Scientist: The target is a putative pterin-4-alpha-carbinolamine dehydratase from Flavobacteriia, and the binder is an 89-residue minibinder.

Target: MEKLTEVQIAEKLKALPHWTFADGYLVSTFQFNDFKECFSAMSRIAFECESHGHHPDWSNRYNRLLIKLITHDAKGVTQKDFDLAGSIEECMISKG

Starting binder: MSEREAQKRLLELALDFVRAARAGDEAAMERAFSAIFRFISENEPFYDPDVSKEEALAQLASFYEDVRLARAGKKKFPGGFYEAFGINQ

Predicted starting complex, target first:
């Protein structure tokens, strides 16, 4: 799995306007109405992680979820990170 | 336990719950949920100063009730919910 260049990342981020590239990670933050909705999303994201064989660094505080994606073996962001980010966005559509 | 380790542990517990739900194993689901409930009750870094721990735990219990209702066909959810938890519609 090859590390993407910053130009490639910038181009792919056009399809993911909620995400940014910072400090070598794809980063997004999500805020839900309450912990119930946040945890429901986290559980569905956990399923997507298993399906992709790839997992984020995440940080939850009550109704807030910070997600950071990187492919450690590539020492950078790869297509795997973008694929998982897309699936994570779909989890947010339902919120529930 | 560091905050990073706690957040990684939370992901692992969420996976255990999802796996139990997808297997249709209600006893395992209850055990996995109890583990999540206990973990959150014991790990202060997940709380918010404006929200009581008791309120956050009640919301977690409400989430588990939603999964139980969806499995029983008593509450409707988006298809991604059913797929994630292995619920036949």
């Amino acid at each position: 799995m090859e590390k993407l260049t910053e130009v490639q990342i910038a181009e792919k981020l056009k399809a993911l306007p909620h995400w940014t590239f910072a400090d070598g990670y794809l980063v997004s933050t999500f805020q839900f109405n309450d912990f119930k909705e946040c945890f429901s999303a986290m559980s569905r994201i956990a399923f997507e992680c298993e399906s992709h064989g790839h997992h984020p660094d995440w940080s939850n505080r009550y109704n807030r979820l910070l997600i950071k994606l990187i492919t450690h073996d590539a020492k950078g962001v790869t297509q795997k990170d973008f694929d998982l980010a897309g699936s994570i966005e779909e989890c947010m559509i339902s919120k529930g | 336990m560091s905050e990073r380790e706690a957040q990684k542990r939370l992901l692992e517990l969420a996976l255990d719950f999802v796996r139990a739900a997808r297997a249709g194993d209600e006893a395992a689901m209850e055990r996995a949920f109890s583990a999540i409930f206990r973990f959150i009750s014991e790990n202060e870094p997940f709380y918010d100063p404006d929200v009581s721990k008791e309120e956050a735990l009640a919301q977690l219990a409400s989430f588990y009730e939603d999964v139980r209702l969806a499995r029983a066909g008593k509450k409707k959810f988006p298809g991604g919910f059913y797929e994630a938890f292995g619920i036949n519609q």

Where do they meet?

Colleague: Along the target helix running from Phe35 to Glu50, and the neighbouring strands and loops from His55 to Arg64. Every structure and outcome here is a model's prediction, with no binding measured.

Scientist: Binder Leu10, in helix 1, touches target Met42, while binder Val18 touches target Ser43 and Phe47. Would p.Leu10Phe with p.Val18Glu improve on the parent sequence, our best so far?

Colleague: No, a large predicted setback. Phe10 adds target Phe39 and Glu18 keeps valine's partners, but the binder shifts and loses backbone hydrogen bonds to target Trp58 and Tyr62. Either the added bulk or the charge could be responsible.

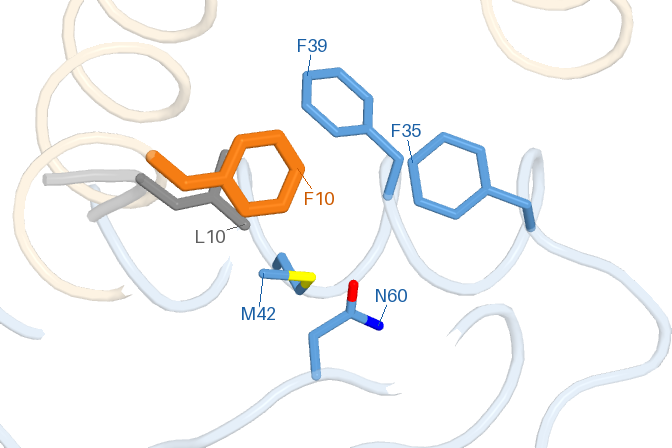
The p.Leu10Phe site near target Phe35, Phe39, Met42 and Asn60, with the old side chain gray, the new orange and target residues blue. Dashes in these pictures mark polar contacts in a single prediction; the discussion ignores those that don't recur across predictions.

Scientist: Binder Arg19 forms a salt bridge with target Glu50, and binder Ala84, in helix 4, meets target Arg44 and Phe47. Where does p.Arg19Trp with p.Ala84Tyr land?

Colleague: Far below the parent sequence in the predictions. Trp19 meets target Phe47 and Tyr84 adds a hydrogen bond to target Glu48, but the salt bridge goes. That loss or crowding may explain it; the mutations can't be separated.

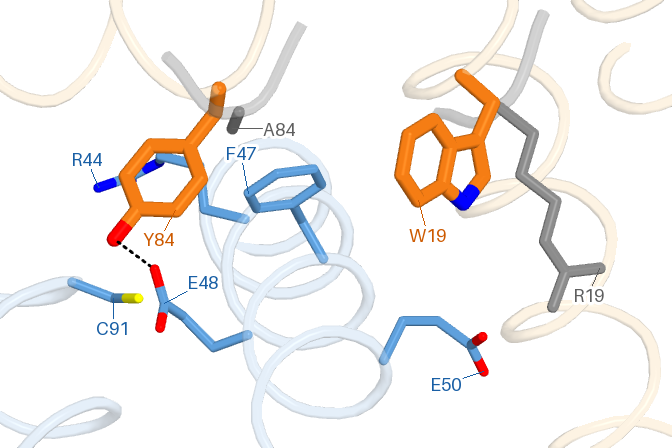
The p.Arg19Trp and p.Ala84Tyr sites with target Arg44, Phe47, Glu48 and Glu50.

Scientist: Binder Gln7 lies against target Trp58 and Ser59, hydrogen-bonding to the backbone at Trp58 and Asn60. Does p.Gln7Phe help or harm?

Colleague: It harms predicted binding. The ring keeps the packing but lacks the hydrogen bonds, so this strand probably needs a polar partner.

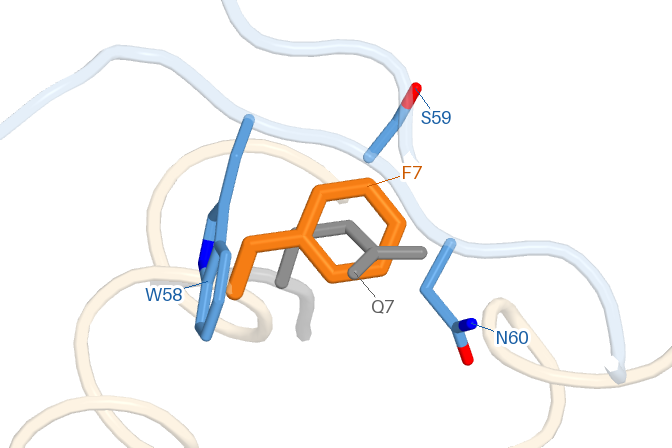
The p.Gln7Phe site with target Trp58, Ser59 and Asn60.

Scientist: Binder Leu60, in helix 3, rests on target Phe35 and Phe39. Is the p.Leu60Gly variant stronger, weaker or unchanged?

Colleague: Predicted to be much weaker, with no reliable placement on the target. Glycine probably leaves a hydrophobic gap and loosens the helix.

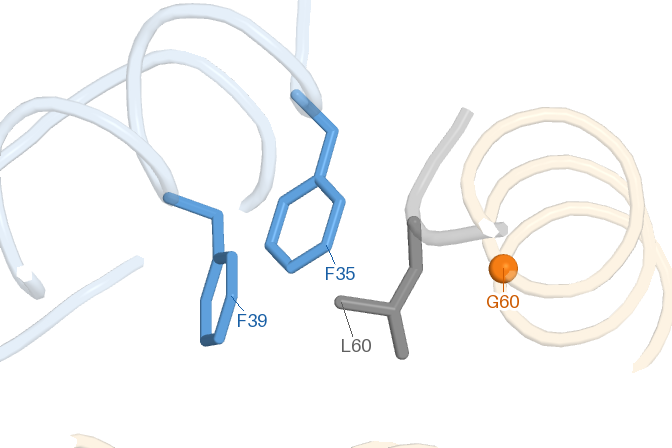
The p.Leu60Gly site with target Phe35 and Phe39.

Scientist: Binder Leu15 touches target Ala46 and Glu50. Does the binder attach better after p.Leu15Glu?

Colleague: Yes, in the model, so this becomes the parent sequence. Glu15 keeps both contacts and hydrogen-bonds to target His55, which apparently outweighs having another acid nearby.

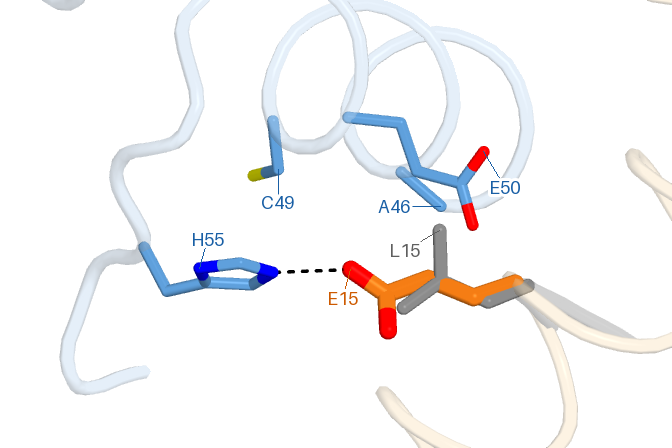
The p.Leu15Glu site with target Ala46, Glu50 and His55.

Scientist: Binder Asp66 makes a salt bridge with target Lys36. Is p.Asp66Tyr favourable?

Colleague: No, it is predicted to be strongly unfavourable, and the binder's position becomes uncertain. A bulky neutral ring presumably cannot replace the lysine's charge partner.

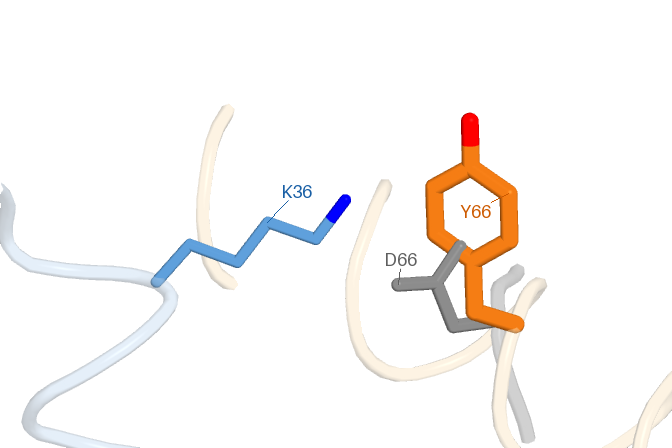
The p.Asp66Tyr variant overlaid on the parent sequence's pose, beside target Lys36.

Scientist: Binder Glu15 now contacts target Ala46, Glu50 and His55. Would p.Glu15Tyr be an improvement?

Colleague: No, a predicted setback. Tyrosine keeps the packing but, like leucine, lacks the bond to His55, suggesting that this bond is glutamate's advantage.

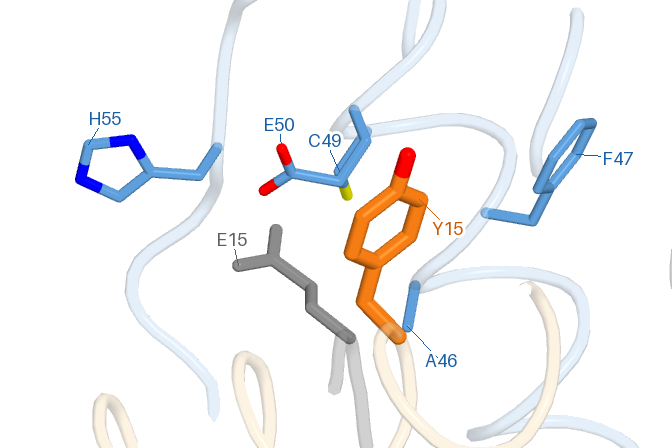
The p.Glu15Tyr site with target Ala46, Glu50 and His55.

Scientist: Back to binder Leu10, beside target Met42. Where does p.Leu10Pro land?

Colleague: Far below the parent sequence, with no dependable complex predicted. Proline lacks the backbone hydrogen a helix needs and probably distorts helix 1.

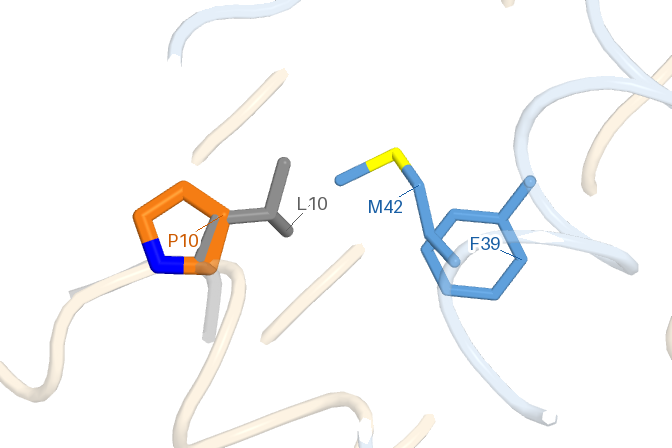
The p.Leu10Pro site with target Phe39 and Met42.

Scientist: Binder Leu11 nestles against target Ala46, His55, Pro56 and Trp58, and binder Phe46, in a loop, against target Asn60 and Arg61. Does p.Leu11Ile with p.Phe46Ala help or harm?

Colleague: It harms predicted binding greatly, leaving no trustworthy pose. Isoleucine's branching near the backbone may fit poorly, or the loop may need its ring; this variant can't tell us which.

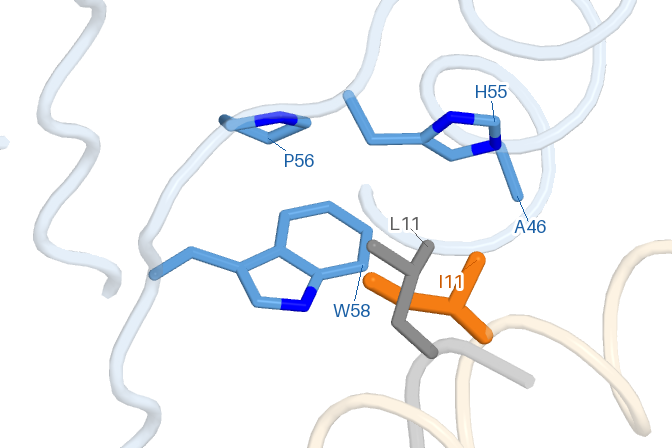
The p.Leu11Ile site with target Ala46, His55, Pro56 and Trp58.

Scientist: Binder Gln59 touches target Asp34, Phe35, Lys36 and Tyr62, hydrogen-bonding to Tyr62 and the backbone of Phe35 and Lys36. Is p.Gln59Tyr stronger, weaker or unchanged?

Colleague: Much weaker by prediction, with no convincing docking. Tyrosine is probably too large to make those bonds at the start of the target helix.

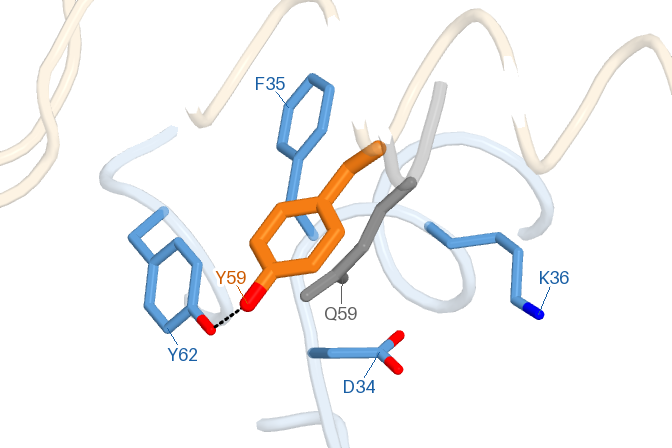
The p.Gln59Tyr site with target Asp34, Phe35, Lys36 and Tyr62.

Scientist: Binder Phe63 sits on target Phe39 and Ser40. Does p.Phe63Leu attach better?

Colleague: No, it is predicted to attach far less well. Leucine has the same partners, so the contacts don't explain it. Perhaps the flat ring fills the space better.

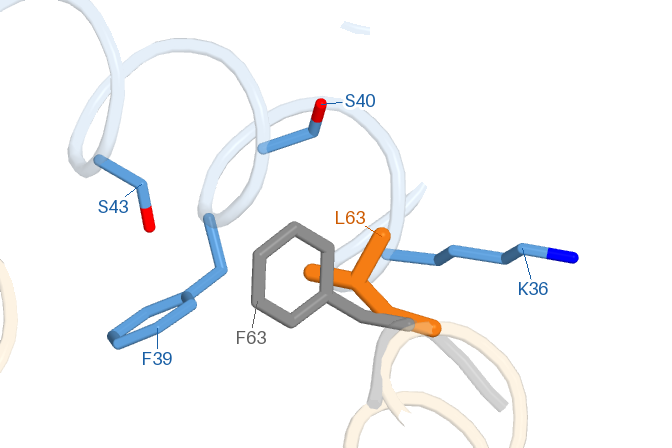
The p.Phe63Leu site with target Lys36, Phe39, Ser40 and Ser43.

Scientist: Binder Ala14 only grazes target Ala46. Is p.Ala14Ile favourable?

Colleague: Yes, the prediction favours it, and it joins the parent sequence. Ile14 reaches target Phe39, Met42, Ser43, Ala46 and Trp58, apparently filling a largely hydrophobic hollow. Binder Ile40 also gains contact with target Phe39.

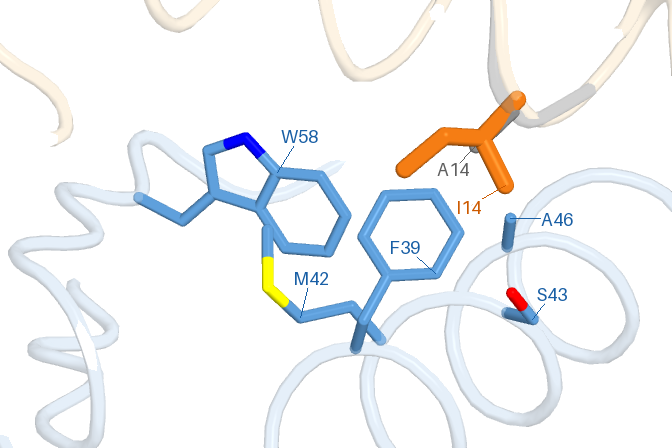
The p.Ala14Ile site with target Phe39, Met42, Ser43, Ala46 and Trp58.

Scientist: Binder Phe81, in helix 4, just brushes target Ser40 and Arg44. Would p.Phe81Tyr be an improvement?

Colleague: No, the predicted change is lateral, so Phe81 stays. Tyrosine leans on Arg44, but its hydroxyl seems to add little.

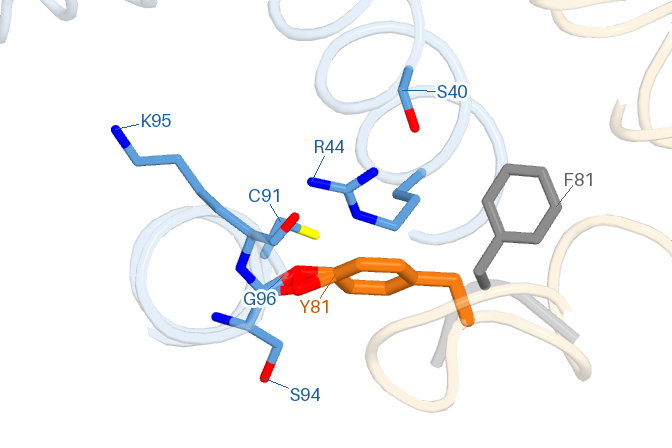
The p.Phe81Tyr site with target Ser40, Arg44 and Cys91.

Scientist: Binder Glu3 currently hydrogen-bonds to target Ser59, and binder Gln59 still holds target Phe35, Lys36 and Tyr62. Where does p.Glu3Asp with p.Gln59Glu land?

Colleague: On par in the predictions, so neither is kept. The shorter Asp3 has no lasting target contact, while Glu59 preserves glutamine's bonds but brings a negative charge near target Asp34. Both may be tolerated, or their effects may cancel.

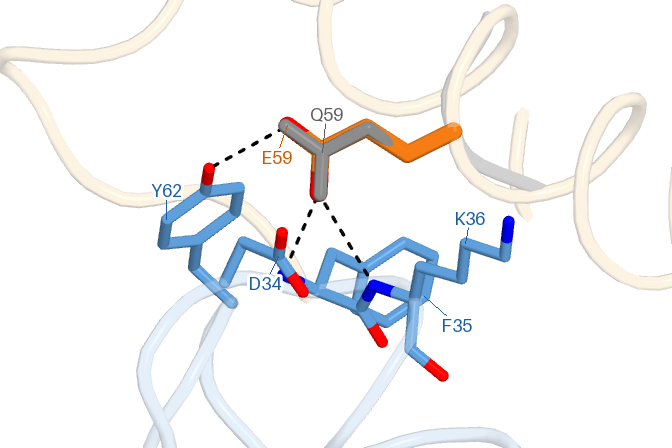
The p.Gln59Glu site with target Asp34, Phe35, Lys36 and Tyr62.

Scientist: Binder Gly80 scarcely reaches target Arg44, and binder Glu83 lies against target Phe47. Does p.Gly80Ser with p.Glu83Lys help or harm?

Colleague: It helps predicted binding, and both enter the parent sequence. Ser80 hydrogen-bonds to Arg44, while Lys83 keeps Phe47 and forms a salt bridge with target Glu48. Helix 4 seems better matched to these charges, though neither mutation can take the credit alone.

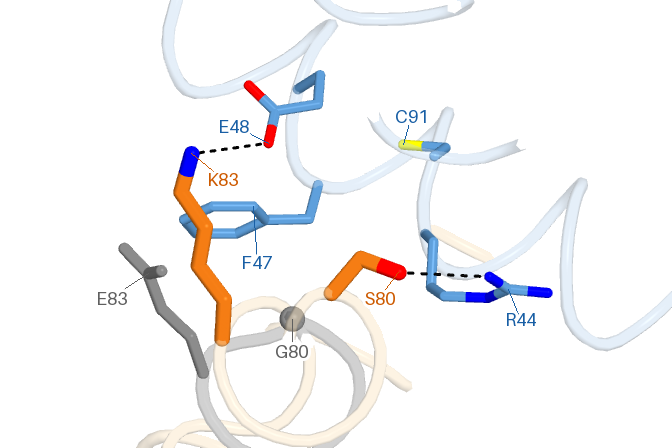
The p.Gly80Ser and p.Glu83Lys sites with target Arg44, Phe47 and Glu48.

Scientist: Binder Phe81 still only skims target Ser40 and Arg44. Is p.Phe81Leu stronger, weaker or unchanged?

Colleague: Weaker, the model says, although leucine meets Arg44 as tyrosine does. The contacts don't account for that; an aromatic ring may support the binder's own fold.

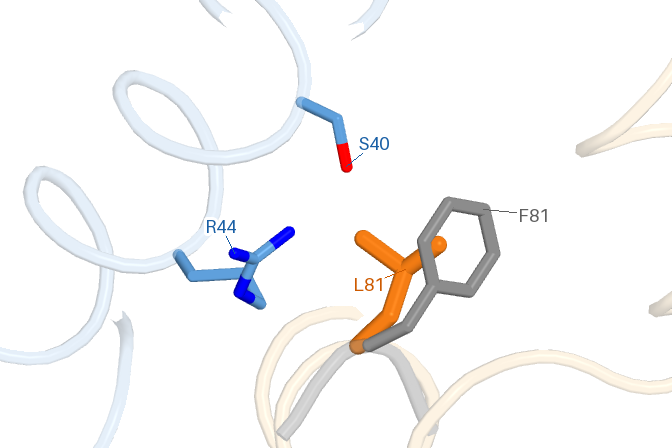
The p.Phe81Leu site with target Ser40 and Arg44.

Scientist: Binder Gln59 retains its hydrogen bonds to target Phe35, Lys36 and Tyr62. Does p.Gln59Glu alone attach better?

Colleague: No, predicted attachment is about as before, so Gln59 stays. Glutamate keeps those bonds despite nearby target Asp34. Given the tyrosine result, shape and hydrogen bonding probably matter more here than charge.

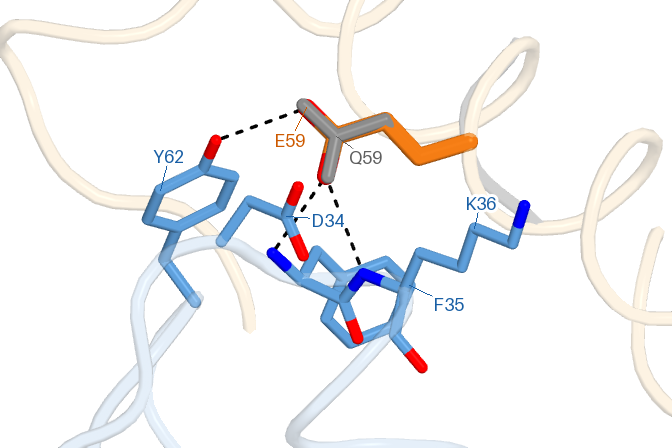
The p.Gln59Glu site with target Asp34, Phe35, Lys36 and Tyr62.

Scientist: Which design is best overall?

Colleague: The one carrying p.Ala14Ile, p.Leu15Glu, p.Gly80Ser and p.Glu83Lys. It is predicted to bind far better than the start, with a confidently modelled interface.

Final binder: MSEREAQKRLLELIEDFVRAARAGDEAAMERAFSAIFRFISENEPFYDPDVSKEEALAQLASFYEDVRLARAGKKKFPGSFYKAFGINQ

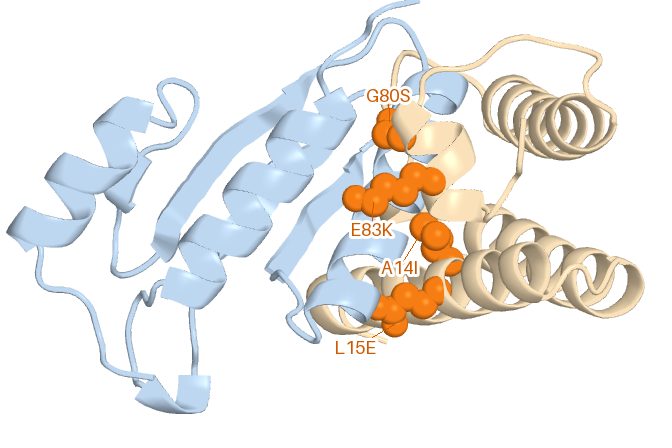
The final complex, with the target pale blue, the binder pale orange and side chains that differ from the start as orange spheres.

Scientist: So what does this target want from a binder?

Colleague: The predictions favour a well-filled hydrophobic centre, with binder Ile14, Leu60 and Phe63 gathered around target Phe39. Around it they favour specific polar partners: binder Gln7 for the target's strand backbone, Glu15 for target His55, glutamine or glutamate at binder position 59 for the start of the target helix, and Asp66 for target Lys36. Binder position 81 does best with an aromatic ring.

Binder Ser80 and Lys83, facing target Arg44 and Glu48, are supported only as a pair. Binder Leu11, Val18, Arg19, Phe46 and Ala84 look worth keeping, though each is changed only alongside another residue. The predictions argue against replacing those polar partners with aromatic rings, shrinking the central hydrophobic side chains, or putting proline in helix 1.